# Nanobody edits against a Phage-Barnase-EndoU-ColicinE5/D-RelE like nuclease 2 domain-containing protein

The target was a Phage-Barnase-EndoU-ColicinE5/D-RelE like nuclease 2 domain-containing protein, or possibly one domain of it. Its site consisted mainly of β-strands, offering hydrophobic side chains and exposed backbone, bordered by polar loops.

Target sequence: MELEEPVLKILRKKYQPSSFIETHCNRYDMAFKTDKEGDAIVLVLGRKDDTGHIKGERFTRRLRQMANGRIVKEYWEHKGKAS

Starting nanobody (VHH): EVQLVESGGGLVQPGGSLRLSCAASGRTFSIAFMAWYRQAPGKGRELVAGIFSFGLTIYADSVKGRFTISRDNAKNTLYLQMNSLRPEDTAVYYCVAGLRGGGSIKVYNPADAPYWGQGTLVTVSS

A model of the two together, with the target as the first chain:
């Protein structure tokens, strides 16, 4: 499962460090945490059900070294369902 | 209007385990996050672990893999299972909570939590 661009734009912003953020994007509810630099590092993306509870999928920000060994590429890895 | 009461602290040998509990009362349905902080003698408060309403958790690097935070919503109780305890884990442990805010983007920093418990002492010593 890949994240849609509107969600990625929200995640790329700088936020208050060491915090939990709750927001929404189109039809999705988003919860994520930030590291000491204010960058989003773990996301739960989901939708509220009829009872108001949120079912979501967990994603973790990863850095991948490109083939040239010097460029770091950011991506979000799907880690399964959040509990 | 949220009250937090910690329990489960005590004296334990290195390598031992303890389970801390934090009973929440009052406007518990409005709680957006809960966390554990600790303060060792002569040091500042530091975040140990936190849990957000979506099951999102955070752990200090020093406790990762040894401590597990959890919450029982039916009992309005937060837990911290502490395994493989070390002398450097000796501290007063505080339960903290914050209420759900307004607005389209809600930001919760556990360090700014408005509700703090009284603390429970954990001593890890031979």
């Amino acid at each position: 499962m890949e994240l849609e661009e509107p969600v990625l734009k929200i995640l790329r912003k700088k936020y208050q460090p060491s915090s939990f953020i709750e927001t929404h994007c189109n039809r999705y509810d988003m919860a994520f945490k930030t590291d000491k630099e204010g960058d989003a590092i773990v996301l739960v993306l989901g939708r509220k059900d009829d009872t108001g509870h949120i079912k979501g999928e967990r994603f973790t920000r990863r850095l991948r070294q490109m083939a040239n060994g010097r460029i770091v590429k950011e991506y979000w890895e799907h880690k399964g369902k959040a509990s | 209007e949220v009250q937090l009461v910690e329990s489960g602290g005590g004296l334990v040998q290195p390598g031992g385990s303890l389970r801390l509990s934090c009973a929440a009362s009052g406007r518990t349905f409005s709680i957006a996050f809960m966390a554990w902080y600790r303060q060792a003698p002569g040091k500042g408060r530091e975040l140990v672990a936190g849990i957000f309403s979506f099951g999102l958790t955070i752990y200090a690097d020093s406790v990762k893999g040894r401590f597990t935070i959890s919450r029982d919503n039916a009992k309005n109780t937060l837990y911290l299972q502490m395994n493989s305890l070390r002398p450097e884990d000796t501290a007063v442990y505080y339960c903290v909570a914050g209420l759900r805010g307004g607005g389209s983007i809600k930001v919760y920093n556990p360090a700014d939590a408005p509700y703090w418990g009284q603390g429970t002492l954990v001593t890890v010593s031979s």

All structures were predicted, and each outcome came from scoring those models rather than from measurement. Numbering is sequential along each chain, not by an antibody scheme.

Initially, the binder's CDR2 residues F52, F54, L56 and I58 covered a patch around target F20, A31 and V44. CDR3 formed backbone hydrogen bonds along target F20–T23.

## Design 1: G55→K/N109→F

This design was predicted to bind far more weakly than the start. Binder G55 in CDR2 had grazed target R58 and S83, and N109 in CDR3 the target's Q16–S19 loop. No reliable pose emerged, so lysine repelling arginine and phenylalanine crowding the loop were only possibilities.

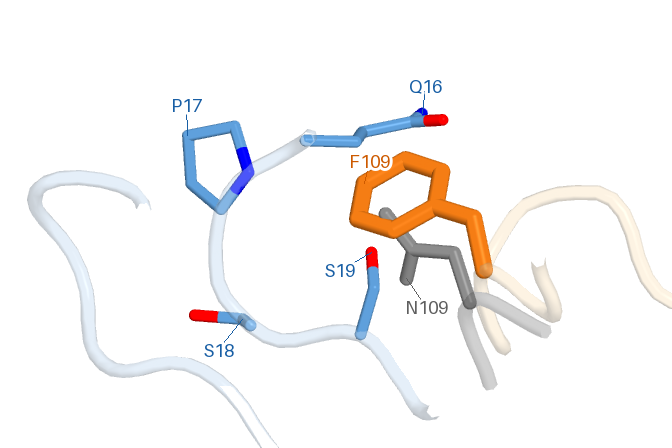
N109→F beside target Q16–S19, with the old side chain gray, the new one orange and target residues blue. Here and below, any dashes link polar atoms that lie close in one sampled model; only those that persist from model to model count as bonds in the text.

## Design 2: I58→V/I105→K

The pair was inferior to the start by the score. In CDR2, valine kept isoleucine's contacts with target F20 and K33. In CDR3, K105 rested against target T23, which I105 had only brushed, but binder S104 lost its backbone hydrogen bond to that threonine. Either this loss or valine's smaller surface may have mattered.

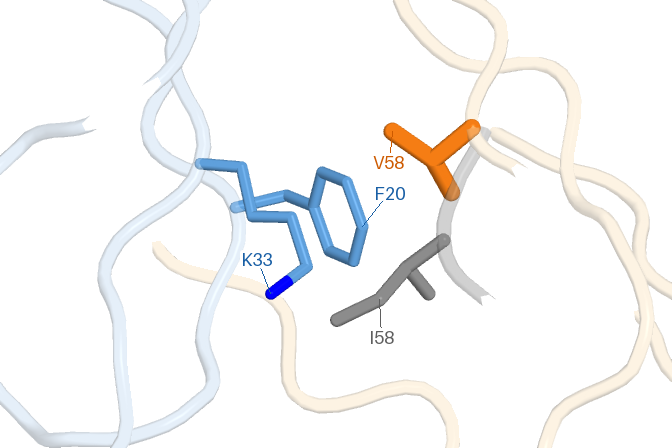
I58→V with target F20 and K33.

## Design 3: Y108→L/N109→S

These CDR3 edits were expected to give a much weaker binder than the start. Binder Y108 had paired backbones with target F20, packed against it and hydrogen-bonded to target E22. The variant could not be placed confidently, perhaps because leucine lacked the ring or serine suited the adjacent loop poorly.

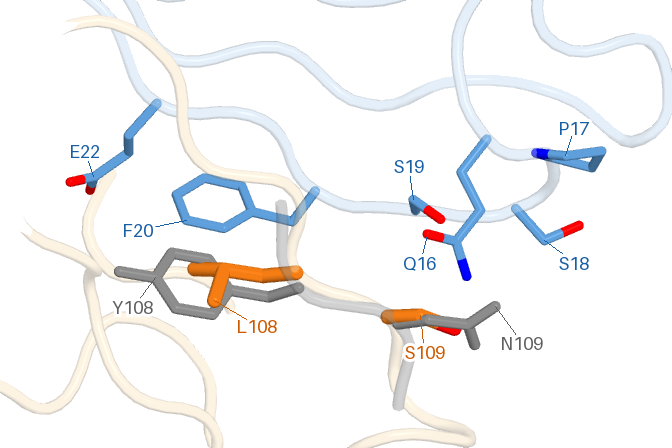
Y108→L/N109→S with target Q16–F20 and E22.

## Design 4: Y108→F/N109→Q

Predicted binding was far weaker than for the start, which remained the running best. Phenylalanine kept the ring but lacked the hydroxyl for bonding to target E22, while glutamine lengthened the side chain beside the target loop. The pose was uncertain, and neither edit could be singled out.

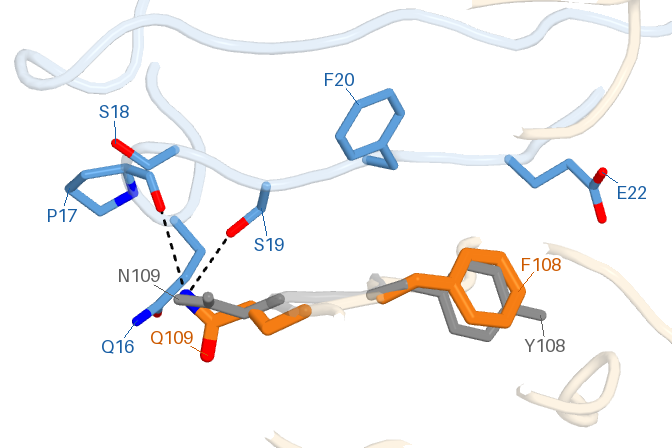
Y108→F/N109→Q with target Q16–F20 and E22.

## Design 5: S53→N/R100→K

This design was predicted to bind more tightly and became the running best. Binder S53 in CDR2 had made no steady contact, whereas asparagine packed against target A31, H53 and I54 and hydrogen-bonded to the I54 backbone. In CDR3, R100's salt bridge to target E22 gave way to faint lysine contacts with target T51 and G52.

Nearby packing shifted too: binder F33 gained contact with target F20 as P110 lost it, and binder I58 traded target K33 for S18. The longer reach of asparagine plausibly outweighed the lost bridge, though the edits were not tested separately.

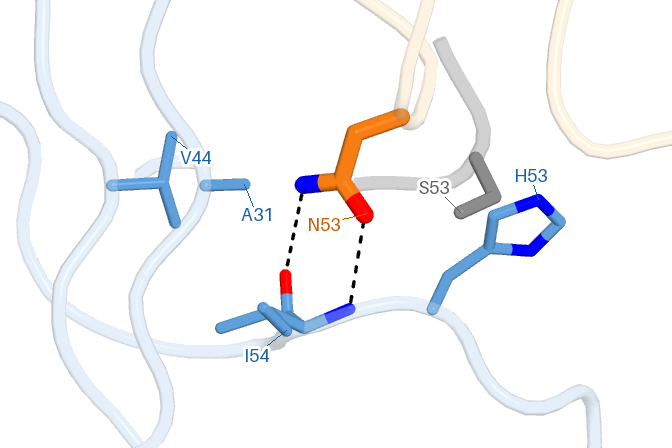
S53→N with target A31, V44, H53 and I54.

## Design 6: T57→S/Y108→S

By the score, this pair was far inferior to design 5. Binder T57 in CDR2 had bonded through its backbone to target K33, and Y108 to target F20. Serine could in principle keep both bonds, yet no dependable pose was found, suggesting that a side chain mattered, perhaps the tyrosine ring.

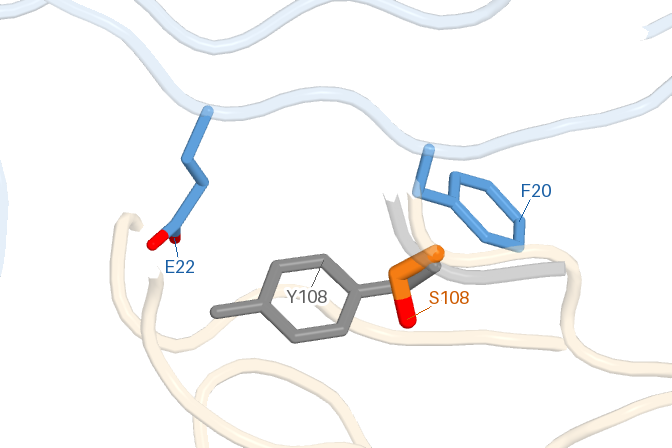
Y108→S with target F20 and E22.

## Design 7: F54→Y/K106→S

The variant was expected to be a much weaker binder than design 5. Binder F54 had lain against target H53, while K106 in CDR3 had held target E22 through backbone pairing, packing and a salt bridge. Adding a hydroxyl and removing the lysine left no trustworthy pose to explain the drop.

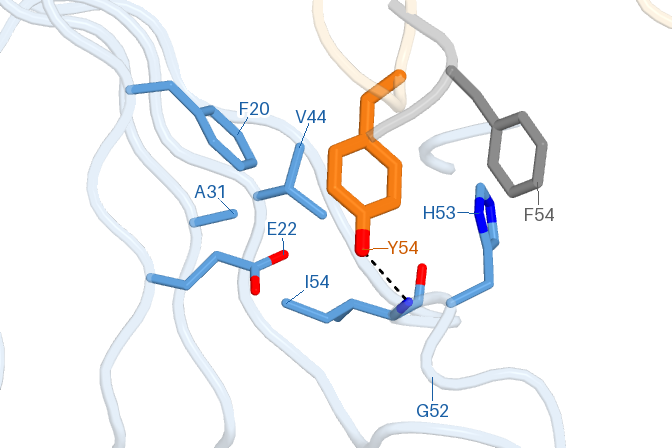
F54→Y with target F20, E22, A31, V44 and G52–I54.

## Design 8: G55→D/T57→F

These CDR2 edits were superior to design 5 by the score and were carried forward. Binder positions 55 and 57 kept their backbone hydrogen bonds to target R58 and K33, respectively. Binder N53 gained a backbone hydrogen bond to target H53, while N109 lost its packing against target Q16. Aspartate may have complemented the nearby arginine, although no salt bridge appeared.

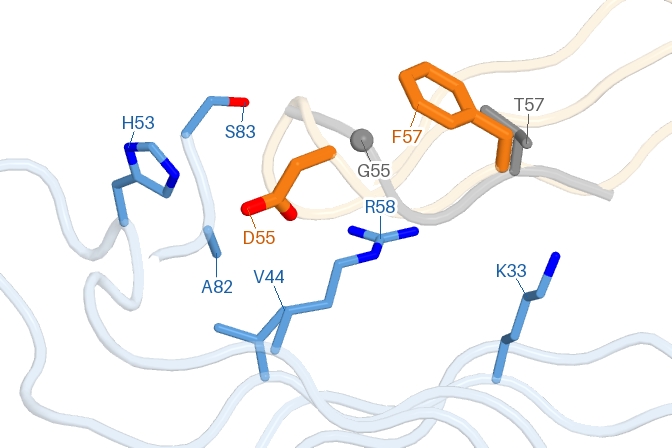
G55→D/T57→F with target K33, V44, H53, R58, A82 and S83.

## Design 9: D55→N/K106→V

Predicted to bind more tightly than design 8, this became the running best. Binder N55 retained the backbone bond to target R58. V106 kept its backbone pairing with target E22, giving up the salt bridge but also removing a positive charge near target K48.

Binder F54 gained packing against target K55 and S83, while N53 lost its recently added backbone bond. Reduced repulsion, valine's preference for strands or the extra packing could each have helped.

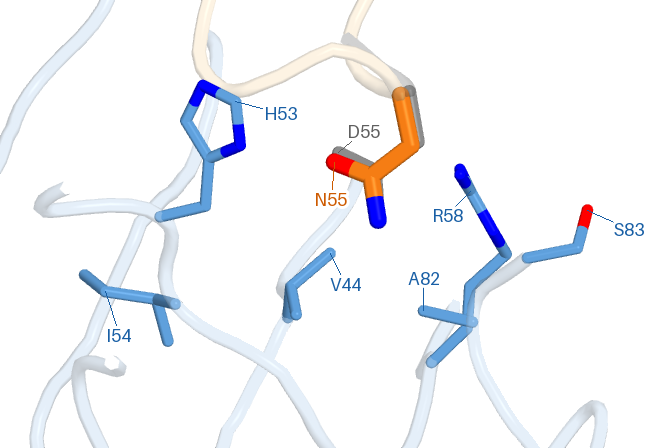
D55→N with target V44, H53, I54, R58, A82 and S83.

## Design 10: F54→Y/F57→T

Weaker binding was predicted than for design 9. Binder Y54 still met target H53, K55 and S83, and T57 kept the backbone bond to target K33. The only loss was binder N53's packing against target A31, so the contacts explained little.

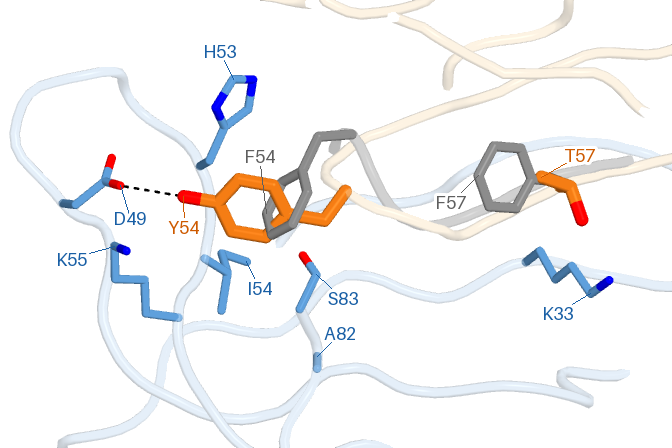
F54→Y/F57→T with target K33, D49, H53–K55, A82 and S83.

## Design 11: Y108→I/N109→T

This pair was far inferior to design 9 by the score. Binder I108 preserved backbone pairing with target F20 but no longer packed against it. T109 gained contact with target Q16 and a hydrogen bond to S19, while binder I58 and V107 lost their packing on that loop. Backbone pairing apparently could not substitute for the ring, though threonine may also have disturbed its neighbors.

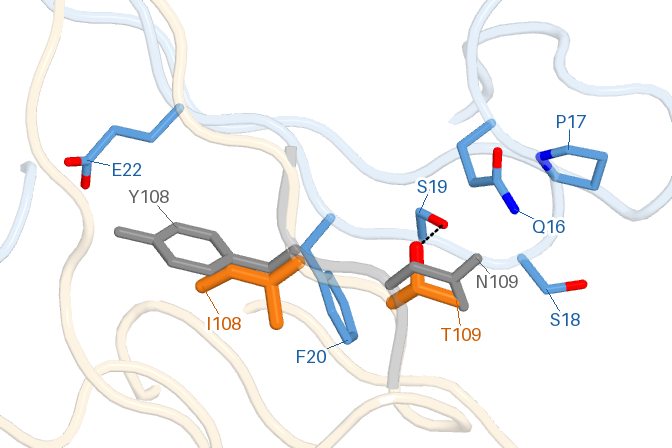
Y108→I/N109→T with target Q16–F20 and E22.

## Design 12: S104→V/P110→S

These CDR3 edits were expected to make a far weaker binder than design 9. Binder S104 had formed a backbone hydrogen bond to target T23, and P110 had skimmed target S18–F20. The variant's placement was unreliable. Adding a branched side chain or removing the rigid proline might have altered the loop's shape.

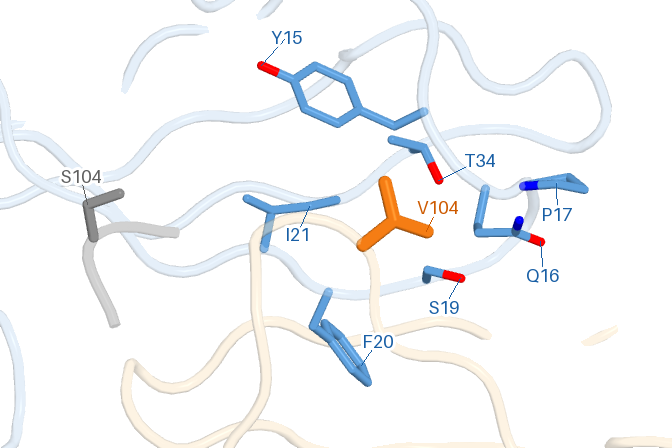
S104→V, with the variant laid onto the earlier design's pose, and target Y15–P17, S19–I21 and T34.

## Design 13: L56→F/N109→Y

The design was predicted to bind much more weakly than design 9. Binder L56 had nestled among target F20, A31, F32, V42 and V44, and phenylalanine added target K33 and L43. Y109 leaned on target Q16, while binder I58 lost target S19. The extra contacts did not explain the result, though either ring may have been too bulky.

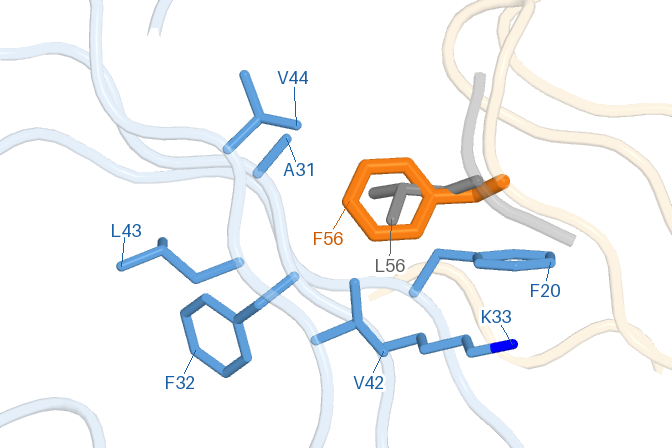
L56→F with target F20, A31–K33 and V42–V44.

## Design 14: I51→V/N53→H

By the score, these CDR2 edits were inferior to design 9. Binder position 51 stayed marginal to target F20. The new histidine contacted target A31 and H53 and hydrogen-bonded to E22, but gave up asparagine's packing and hydrogen bond with target I54. That anchor seemed the more valuable one.

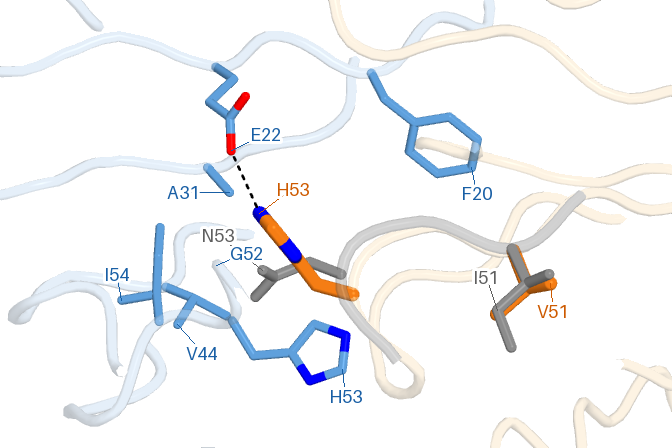
I51→V/N53→H with target F20, E22, A31, V44 and G52–I54.

## Design 15: F54→D/F57→T

This was expected to be a weaker binder than design 9. The short, charged aspartate only grazed target H53, losing the ring's packing there and on target K55 and S83. Binder N53 also shifted from target A31 and I54 toward H53. T57 kept its backbone bond, but this reversion also occurred in design 10 and may have contributed both times.

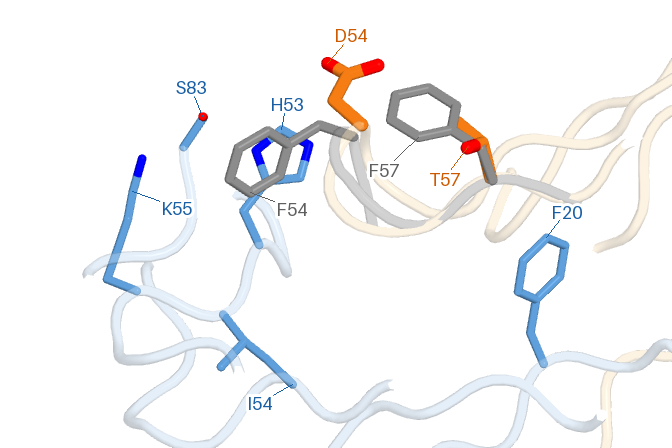
F54→D/F57→T with target F20, H53–K55 and S83.

## Design 16: F52→Y/I58→W

Predicted binding was weaker than for design 9. Binder Y52 retained packing against target F20, E22 and A31 and added a hydrogen bond to E22. Where binder I58 had spanned target S18–F20, tryptophan met only S18, suggesting that the larger ring fitted poorly.

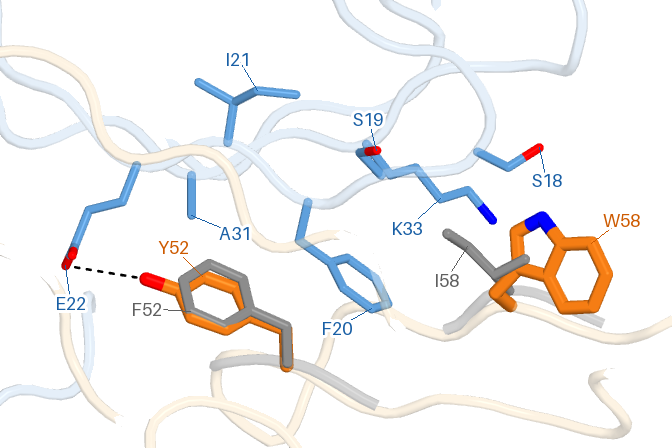
F52→Y/I58→W with target S18–E22, A31 and K33.

## Retained edits: S53→N/G55→N/T57→F/R100→K/K106→V

Design 9 was the best overall, with a confidently modelled interface, and was predicted to bind far more tightly than the start.

Final sequence: EVQLVESGGGLVQPGGSLRLSCAASGRTFSIAFMAWYRQAPGKGRELVAGIFNFNLFIYADSVKGRFTISRDNAKNTLYLQMNSLRPEDTAVYYCVAGLKGGGSIVVYNPADAPYWGQGTLVTVSS

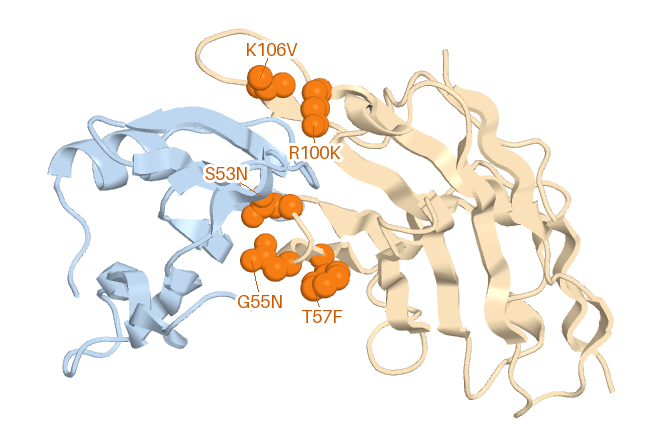
The whole final complex, with the target pale blue, the binder pale orange and side chains differing from the start as orange spheres.

The predictions favored surrounding target F20 with hydrophobic binder side chains: aromatics at 33, 52 and 108, and medium-sized aliphatics at 56 and 58. They also favored binder N53 reaching the target I54 backbone, and F54 lying against target H53, K55 and S83. Binder positions 55, 57, 104, 106 and 108 supplied backbone hydrogen bonds. Salt bridges to target E22 appeared dispensable, while framework D61 formed one with target K36.

The predictions disfavored replacing binder Y108 or F54, enlarging L56 or I58, and altering S104, N109 or P110. Because every edit came paired with another, these cautions applied more firmly to the tested pairs than to any single position.